Designing a minibinder against an actinomycete N-acetyltransferase

A tryptophan on one of the target's helices offers its broad aromatic ring to an approaching binder. Around it lie a second tryptophan, a hydrophobic stretch of strand, and several glutamates and arginines. The target is an N-acetyltransferase from Actinomycetes, or possibly one domain of it.

Target sequence: MAIRLARADDLAAIERFAVDVVPAHYAPILGEDAALAQLQWWTPARMQPAVEAHRVHVAVEGQAIVGVAETGVLGEDHVVWKLYLAPELRGRAIGADLLQHAVAPLRKVTDHVLVEHFAGNTKAARFYEREGWAVVRTEASRSGDPAAAIVWRRFTFAR

Starting binder, 63 residues long: MKAFDEYTEEEKAEILAEAAKMGFVFDEDELKEFLTEYIEENGRKDYTFEQIAIQMIKFFRYY

This is the structural model for those sequences.
């Protein structure tokens, strides 16, 4: 298993990975329709700029992509927008390694990184808490559904 | 912040480009939907194009 930057020729494989992983992950949290809608953020067109900017990181096992992380910005904040693993790899610390690979370049440009997750995603909450990402705010969803509220967490680089 | 039809095509493209810098590619139909619903709910905020893009990202982020 290797962790590396995504390349342009990974875009189709990243979308196939997302089809297998993302709706299944979100359906218990958001319902099936909203879970399928999350795939809009994984198309080659939507991901190509991030790949070209070296903001997408992949975990690879043989020829298969088994994990994807993406960073970006929201205003002046650096953010982890995506962190996903194939289900068979969860609980093996690979998520932490992929996350650290994705955020390590940001140490040069910022003191901290944010992440968001749905409030109903309790597995993500436990993971980020263990990895040192503390809650800084929660934003209500448009629907008012508490599970769809967005929890924002911050990681601060050690000095 | 303006209604969608009050922006020039150049201004619409600038708003979409601000979102793309943050990693989110939207089209004009999505911008129109966002502006219409945001203004109805919140009124016409005095936002820069970057601030408009931030709010659009937040509006759509689970889609």
């Amino acid at each position: 298993m290797a962790i590396r930057l995504a390349r342009a020729d990974d875009l189709a494989a990243i979308e196939r990975f997302a089809v297998d992983v993302v709706p299944a992950h979100y359906a218990p949290i958001l319902g099936e329709d909203a879970a399928l809608a999350q795939l809009q953020w994984w198309t080659p067109a939507r991901m190509q700029p991030a790949v070209e900017a070296h903001r997408v990181h992949v975990a690879v096992e043989g020829q298969a992509i088994v994990g994807v992380a993406e960073t970006g910005v929201l205003g002046e904040d650096h953010v982890v927008w995506k962190l996903y693993l194939a289900p068979e790899l969860r609980g093996r610390a690979i998520g932490a390694d992929l996350l650290q690979h994705a955020v390590a370049p940001l140490r040069k440009v910022t003191d901290h990184v944010l992440v968001e997750h749905f409030a109903g995603n309790t597995k993500a909450a436990r993971f980020y808490e263990r990895e040192g990402w503390a809650v800084v705010r929660t934003e209500a969803s448009r629907s008012g559904d508490p599970a769809a509220a967005i929890v924002w967490r911050r990681f601060t680089f050690a000095r | 912040m303006k209604a969608f039809d009050e922006y020039t095509e150049e201004e619409k493209a600038e708003i979409l480009a601000e979102a793309a810098k943050m990693g989110f590619v939207f089209d004009e139909d999505e911008l129109k939907e966002f502006l219409t619903e945001y203004i109805e709910e919140n009124g016409r905020k005095d936002y820069t194009f970057e601030q408009i893009a931030i709010q659009m990202i937040k509006f759509f982020r689970y889609y």

All structures and outcomes described here are computed predictions, and none has been measured.

In the starting model, the binder's Met22, Ile54 and Ile57 gather around target Leu74, while its Phe24, Phe26 and Phe60 meet the helical tryptophan, target Trp41. Salt bridges join binder Glu30, Lys58 and Arg61 to target Arg46, Glu139 and Glu116, respectively. Each trial alters the best design so far, called the reference, and is compared with it.

What does E50K, a charge reversal in the binder's third helix, do? Predicted binding is improved. Glu50 only grazes target Gly75, whereas Lys50 rests against it and forms a salt bridge with target Glu76. A positive side chain probably suits this acidic loop better than a negative one. Hydrogen bonds also appear elsewhere, from binder Met22 to target Val73 and from binder Tyr63 to target Gln38 and Ser143. The design with E50K becomes the reference.

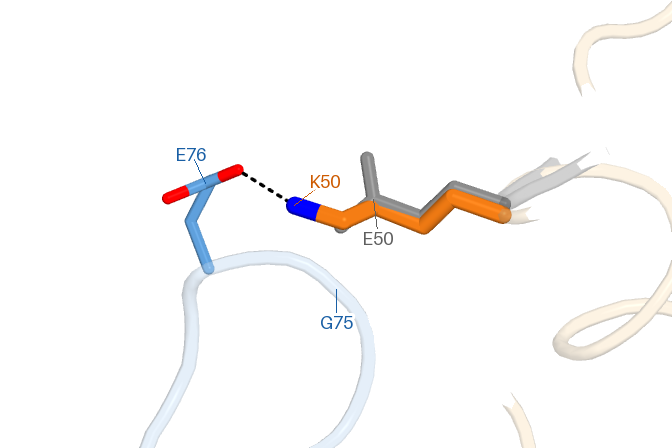
E50K beside target Gly75 and Glu76, with the old side chain in gray, the new one in orange and target residues in blue. Dashes in these pictures mark polar contacts in a single prediction; the text counts only contacts that most of the models share.

How does I54L, one turn along the same helix, fare? It sharply reduces predicted binding and is discarded. Ile54 sits against target Leu74 and Gly75, but the leucine variant cannot be placed reliably on the target, so there are no new contacts to inspect. These side chains share a size and differ in branching, which suggests that shape matters here.

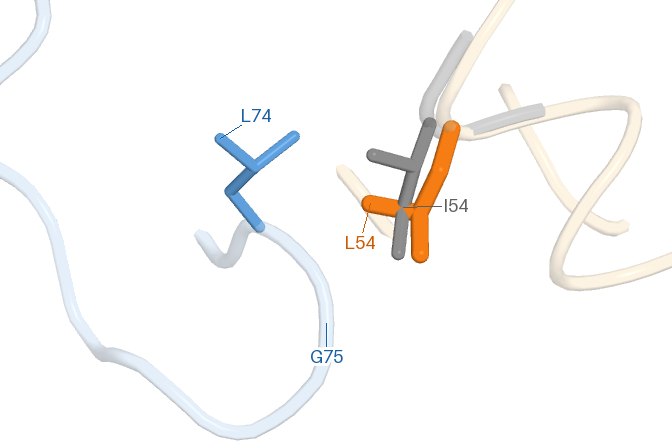
I54L with target Leu74 and Gly75.

What follows from R61L, near the binder's C-terminus? Predicted binding is reduced, so Arg61 stays. The arginine lies against target Trp41 and Trp81 and pairs its charge with target Glu116. Leucine still touches the rings but loses the salt bridge, a likely cause of the decline. Farther off, binder Met22 loses its backbone hydrogen bonds to the target, and binder Val25 stops leaning on target Arg46.

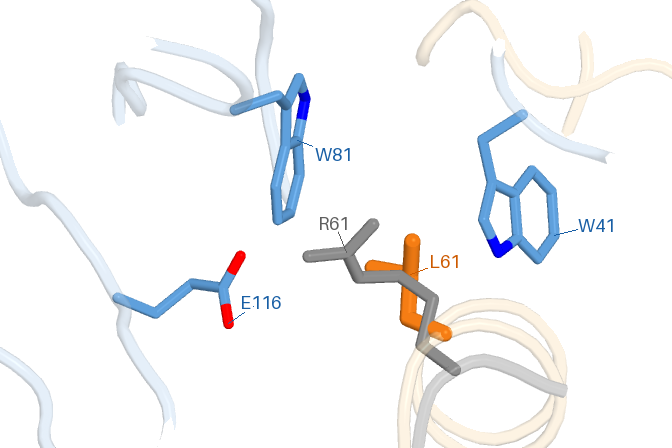
R61L with target Trp41, Trp81 and Glu116.

What happens when M22N and F26I are made together? Predicted binding is greatly reduced, and neither is kept. In the reference, Met22 in the binder's first helix covers target Val73 and Leu74, and Phe26 in the following loop touches target Trp41. The variant has no dependable bound arrangement. A polar asparagine and a nonaromatic isoleucine could each weaken this hydrophobic contact, but their effects cannot be separated.

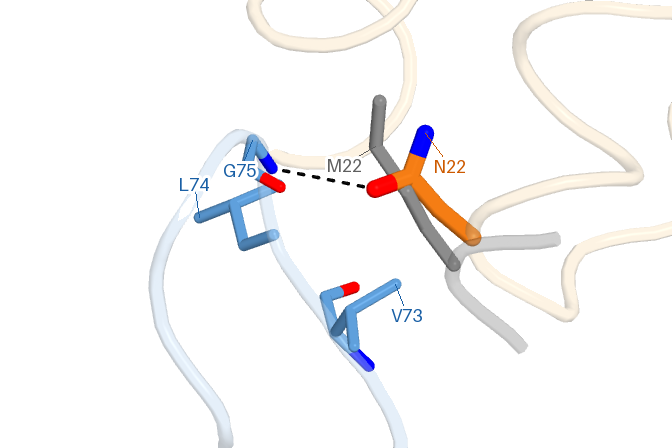
M22N with target Val73, Leu74 and Gly75.

And how does M22Y do on its own? This substitution reduces predicted binding, and the reference stands. Tyrosine contacts target Val73, Leu74 and Gly75, but the backbone hydrogen bonds from position 22 to target Val73 and Trp81 disappear. Binder Val25 also loses touch with target Arg46 and Pro49, so the bulkier ring may be displacing the neighboring binder loop.

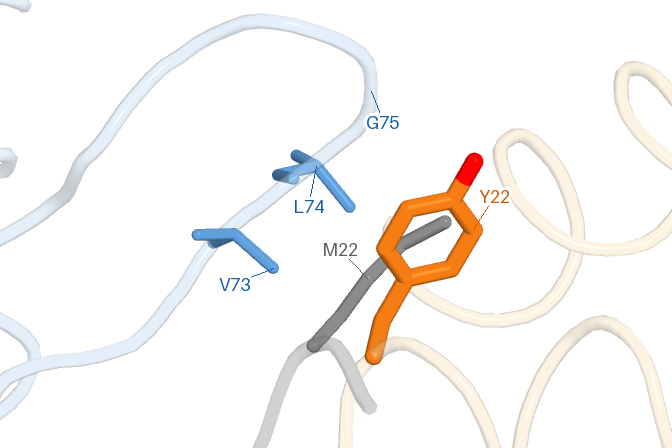
M22Y with target Val73, Leu74 and Gly75.

What is the effect of Y62R in the binder's tail? Predicted binding is improved. Tyr62 donates a hydrogen bond to target Glu116 and touches target Ile150. Arginine keeps the Ile150 contact, settles against target Arg142, and forms salt bridges with target Glu116 and Glu139. This charge pairing appears to outweigh the loss of binder Met22's backbone hydrogen bonds and of the packing between binder Val25 and target Arg46. Y62R joins E50K in the reference.

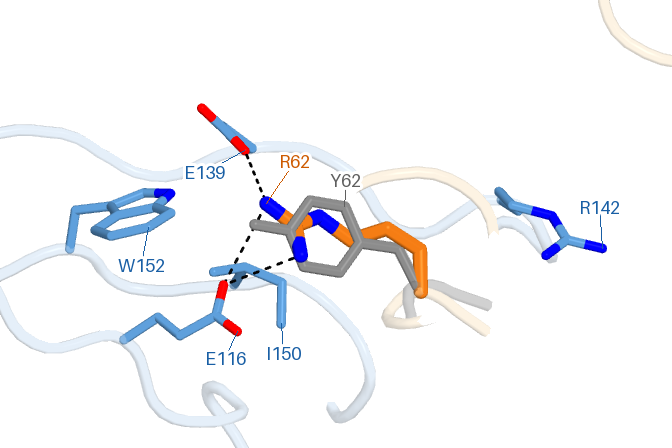
Y62R among target Glu116, Glu139, Arg142, Ile150 and Trp152.

How does the third helix respond to F59N? Predicted binding is reduced, and Phe59 is retained. The phenylalanine lies against target Arg142, while asparagine trades that packing for a side-chain hydrogen bond to the same residue. Binder Glu37 gains a salt bridge with Arg142 as well. The polar gains seem not to replace the broad surface that a ring offers an arginine.

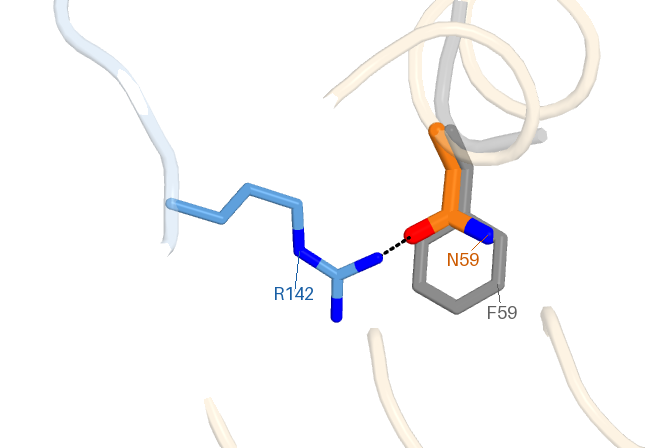
F59N beside target Arg142.

What about F49K, earlier in that helix? Predicted binding is essentially unchanged. Neither phenylalanine nor lysine makes a lasting contact with the target from this position, which probably explains why so different a side chain is tolerated. The reference keeps Phe49.

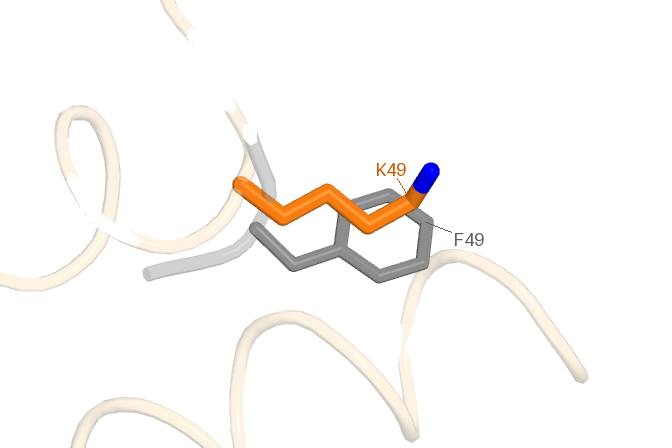
F49K, with no target residue near enough to be drawn.

What does the charge reversal R61E do? It greatly reduces predicted binding and is not carried forward. Binder Arg61 spans target Trp41, Trp81 and Glu116, whereas the glutamate variant finds no reliable placement. Repulsion from Glu116 is a reasonable inference, and it fits the milder decline with uncharged leucine at this position.

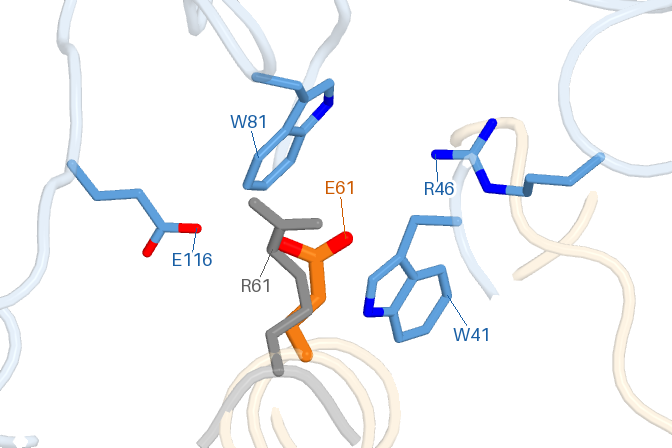
R61E with target Trp41, Arg46, Trp81 and Glu116.

How do F24R and R62N fare as a pair? Predicted binding is reduced, and both are set aside. Binder Phe24 touches target Trp41 and Trp81, but arginine keeps only Trp81 and brings its positive charge near target Lys82. At binder position 62, asparagine gives up the salt bridges to target Glu116 and Glu139, and hydrogen bonds to the backbone of target Ala140 and Arg142 instead. Binder Arg61 also slips off Trp41, although binder Met22 recovers its backbone hydrogen bonds. Either substitution, or both, could be responsible.

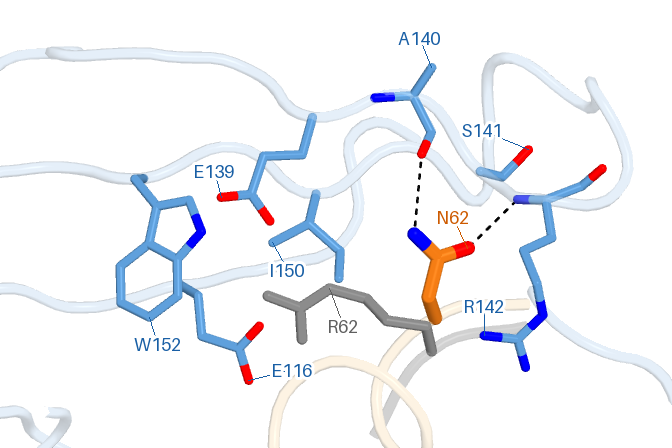
R62N with target residues including Glu116, Glu139, Ala140, Ser141 and Arg142.

What comes of combining E33A with F60M? The pair improves predicted binding. Position 33, in the binder's second helix, has no persistent target contact with either side chain, and Met60 touches target Trp41 as Phe60 does. Elsewhere, binder Glu37 and Glu41 gain salt bridges with target Arg142, while binder Phe59 loses its backbone hydrogen bond to it. A small repositioning may be the benefit, but neither substitution can be credited alone. Both enter the reference.

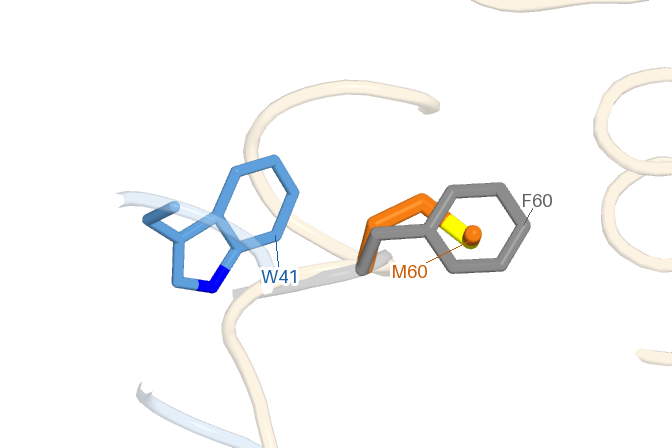
F60M beside target Trp41.

What do K50Y and Y63M do together? Predicted binding is sharply reduced, leaving the reference as it is. Tyr50 still meets target Gly75 but lacks lysine's salt bridge to target Glu76. Binder Tyr63 nestles among target Leu30, Ala34, Ala37 and Phe118, hydrogen bonds to target Gln38, and pairs its backbone with that of target Arg142 and Ser143. Methionine retains only the Ala37 contact. The tail seems to lose an anchor, though the missing salt bridge may share the blame.

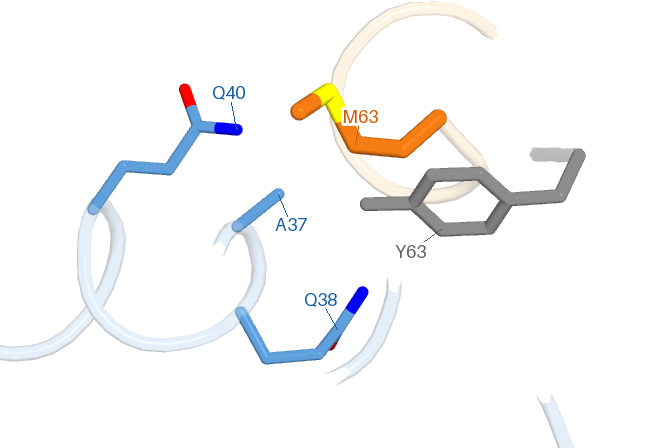
Y63M with target Ala37, Gln38 and Gln40, the old binder laid onto the new pose.

How does E30N, in the second helix, turn out? Predicted binding is about unchanged, and Glu30 stays. Its salt bridge to target Arg46 vanishes with asparagine, which makes no stable target contact. Binder Glu41 also loses its bridge to target Arg142, while binder Arg62 gains a backbone hydrogen bond there. The lost bridges may be worth little, as is common for charge pairs exposed to water.

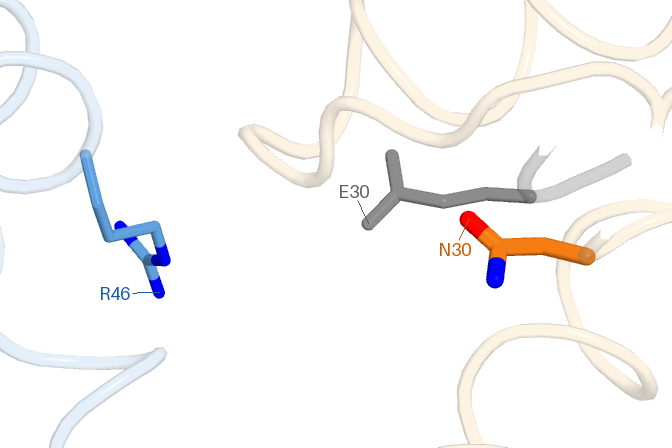
E30N beside target Arg46.

What happens with R62E? Predicted binding is greatly reduced, so Arg62 remains. Glutamate abandons target Glu116, Glu139 and Ile150, lying instead against target Ser141 and forming a salt bridge with target Arg142. Next door, binder Tyr63 loses hydrogen bonds to target Gln38 and Arg142. The target's glutamates probably repel the new side chain and so disturb the tail.

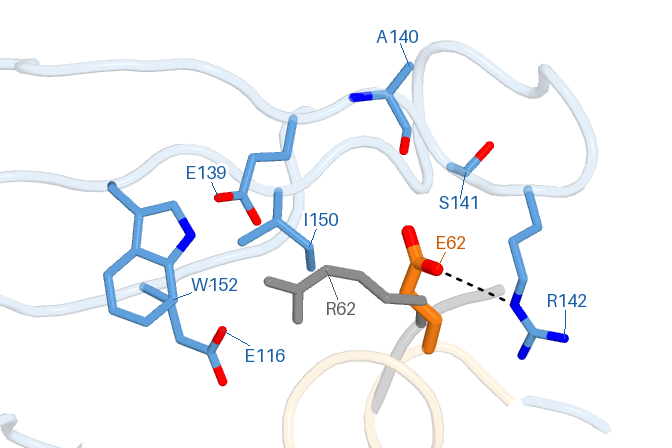
R62E with target residues including Glu116, Glu139, Ser141, Arg142 and Ile150.

What is the result of F26V together with E37W? They reduce predicted binding, and neither is adopted. Valine no longer reaches target Trp41 as binder Phe26 does. Binder Trp37 rests on target Arg142 in place of the Glu37 salt bridge, and binder Glu41 loses its bridge too, although binder Arg62 gains a backbone hydrogen bond there. The cost could lie in the missing ring contact, the lost charge pairing, or both.

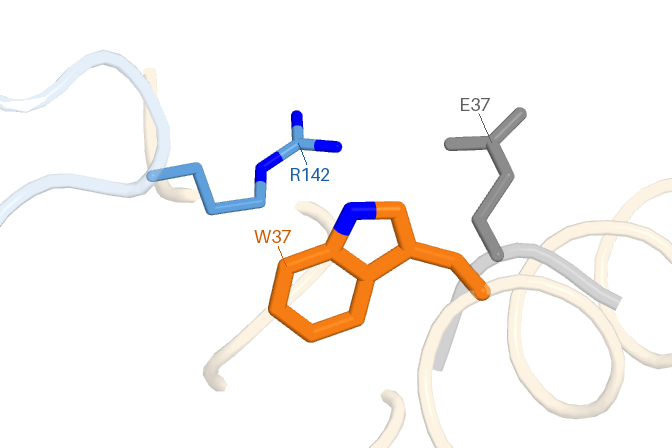
E37W beside target Arg142.

How does R61E behave now that the reference carries E33A and F60M? Predicted binding is again greatly reduced, and the substitution is dropped. Where Arg61 engages target Trp41, Trp81 and Glu116, glutamate leaves the binder with no trustworthy modelled position. The same result in two backgrounds strengthens the inference that a negative charge does not suit this spot.

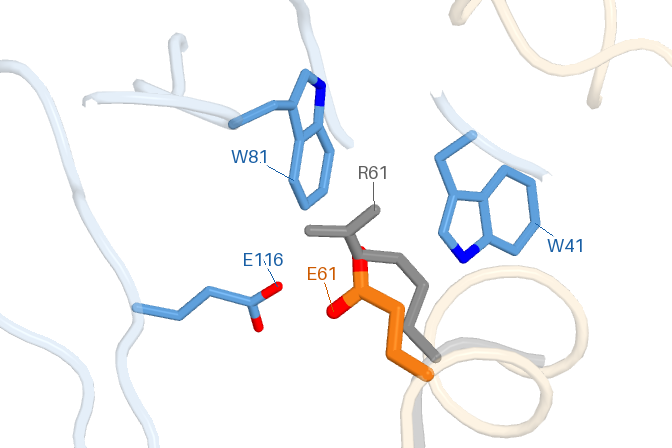
R61E with target Trp41, Trp81 and Glu116.

The best design overall carries E33A, E50K, F60M and Y62R. Its predicted binding is greatly improved over the start, and its interface is modelled with confidence.

Final binder sequence: MKAFDEYTEEEKAEILAEAAKMGFVFDEDELKAFLTEYIEENGRKDYTFKQIAIQMIKFMRRY

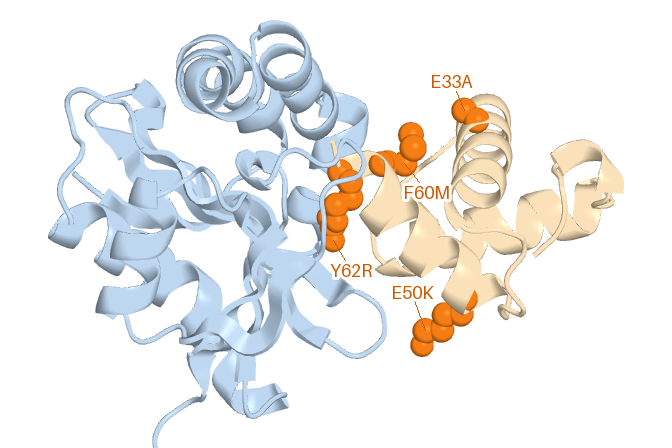
The whole final complex, with the target in pale blue, the binder in pale orange and side chains that differ from the start as orange spheres.

The predictions favor a binder that answers the target's glutamates with positive side chains: Lys50 for target Glu76, Arg61 for target Glu116, and Arg62 for target Glu116 and Glu139. Glutamate at binder position 61 or 62 is the clearest thing to avoid. Acidic side chains appear better placed at binder positions 37 and 41, facing target Arg142, though their contribution is not isolated. Binder positions 30 and 49 tolerate the substitutions tried.

The predictions also favor closely fitted hydrophobic side chains: binder Ile54 and Met22 over target Leu74, and binder Phe59 against target Arg142. Leucine at 54, tyrosine at 22 and asparagine at 59 are all disfavored. On the less direct evidence of paired substitutions, they favor binder Phe24, Phe26 and Met60 around target Trp41, and a tyrosine at binder position 63, able both to fill the hydrophobic space beside target Phe118 and to hydrogen bond with target Gln38.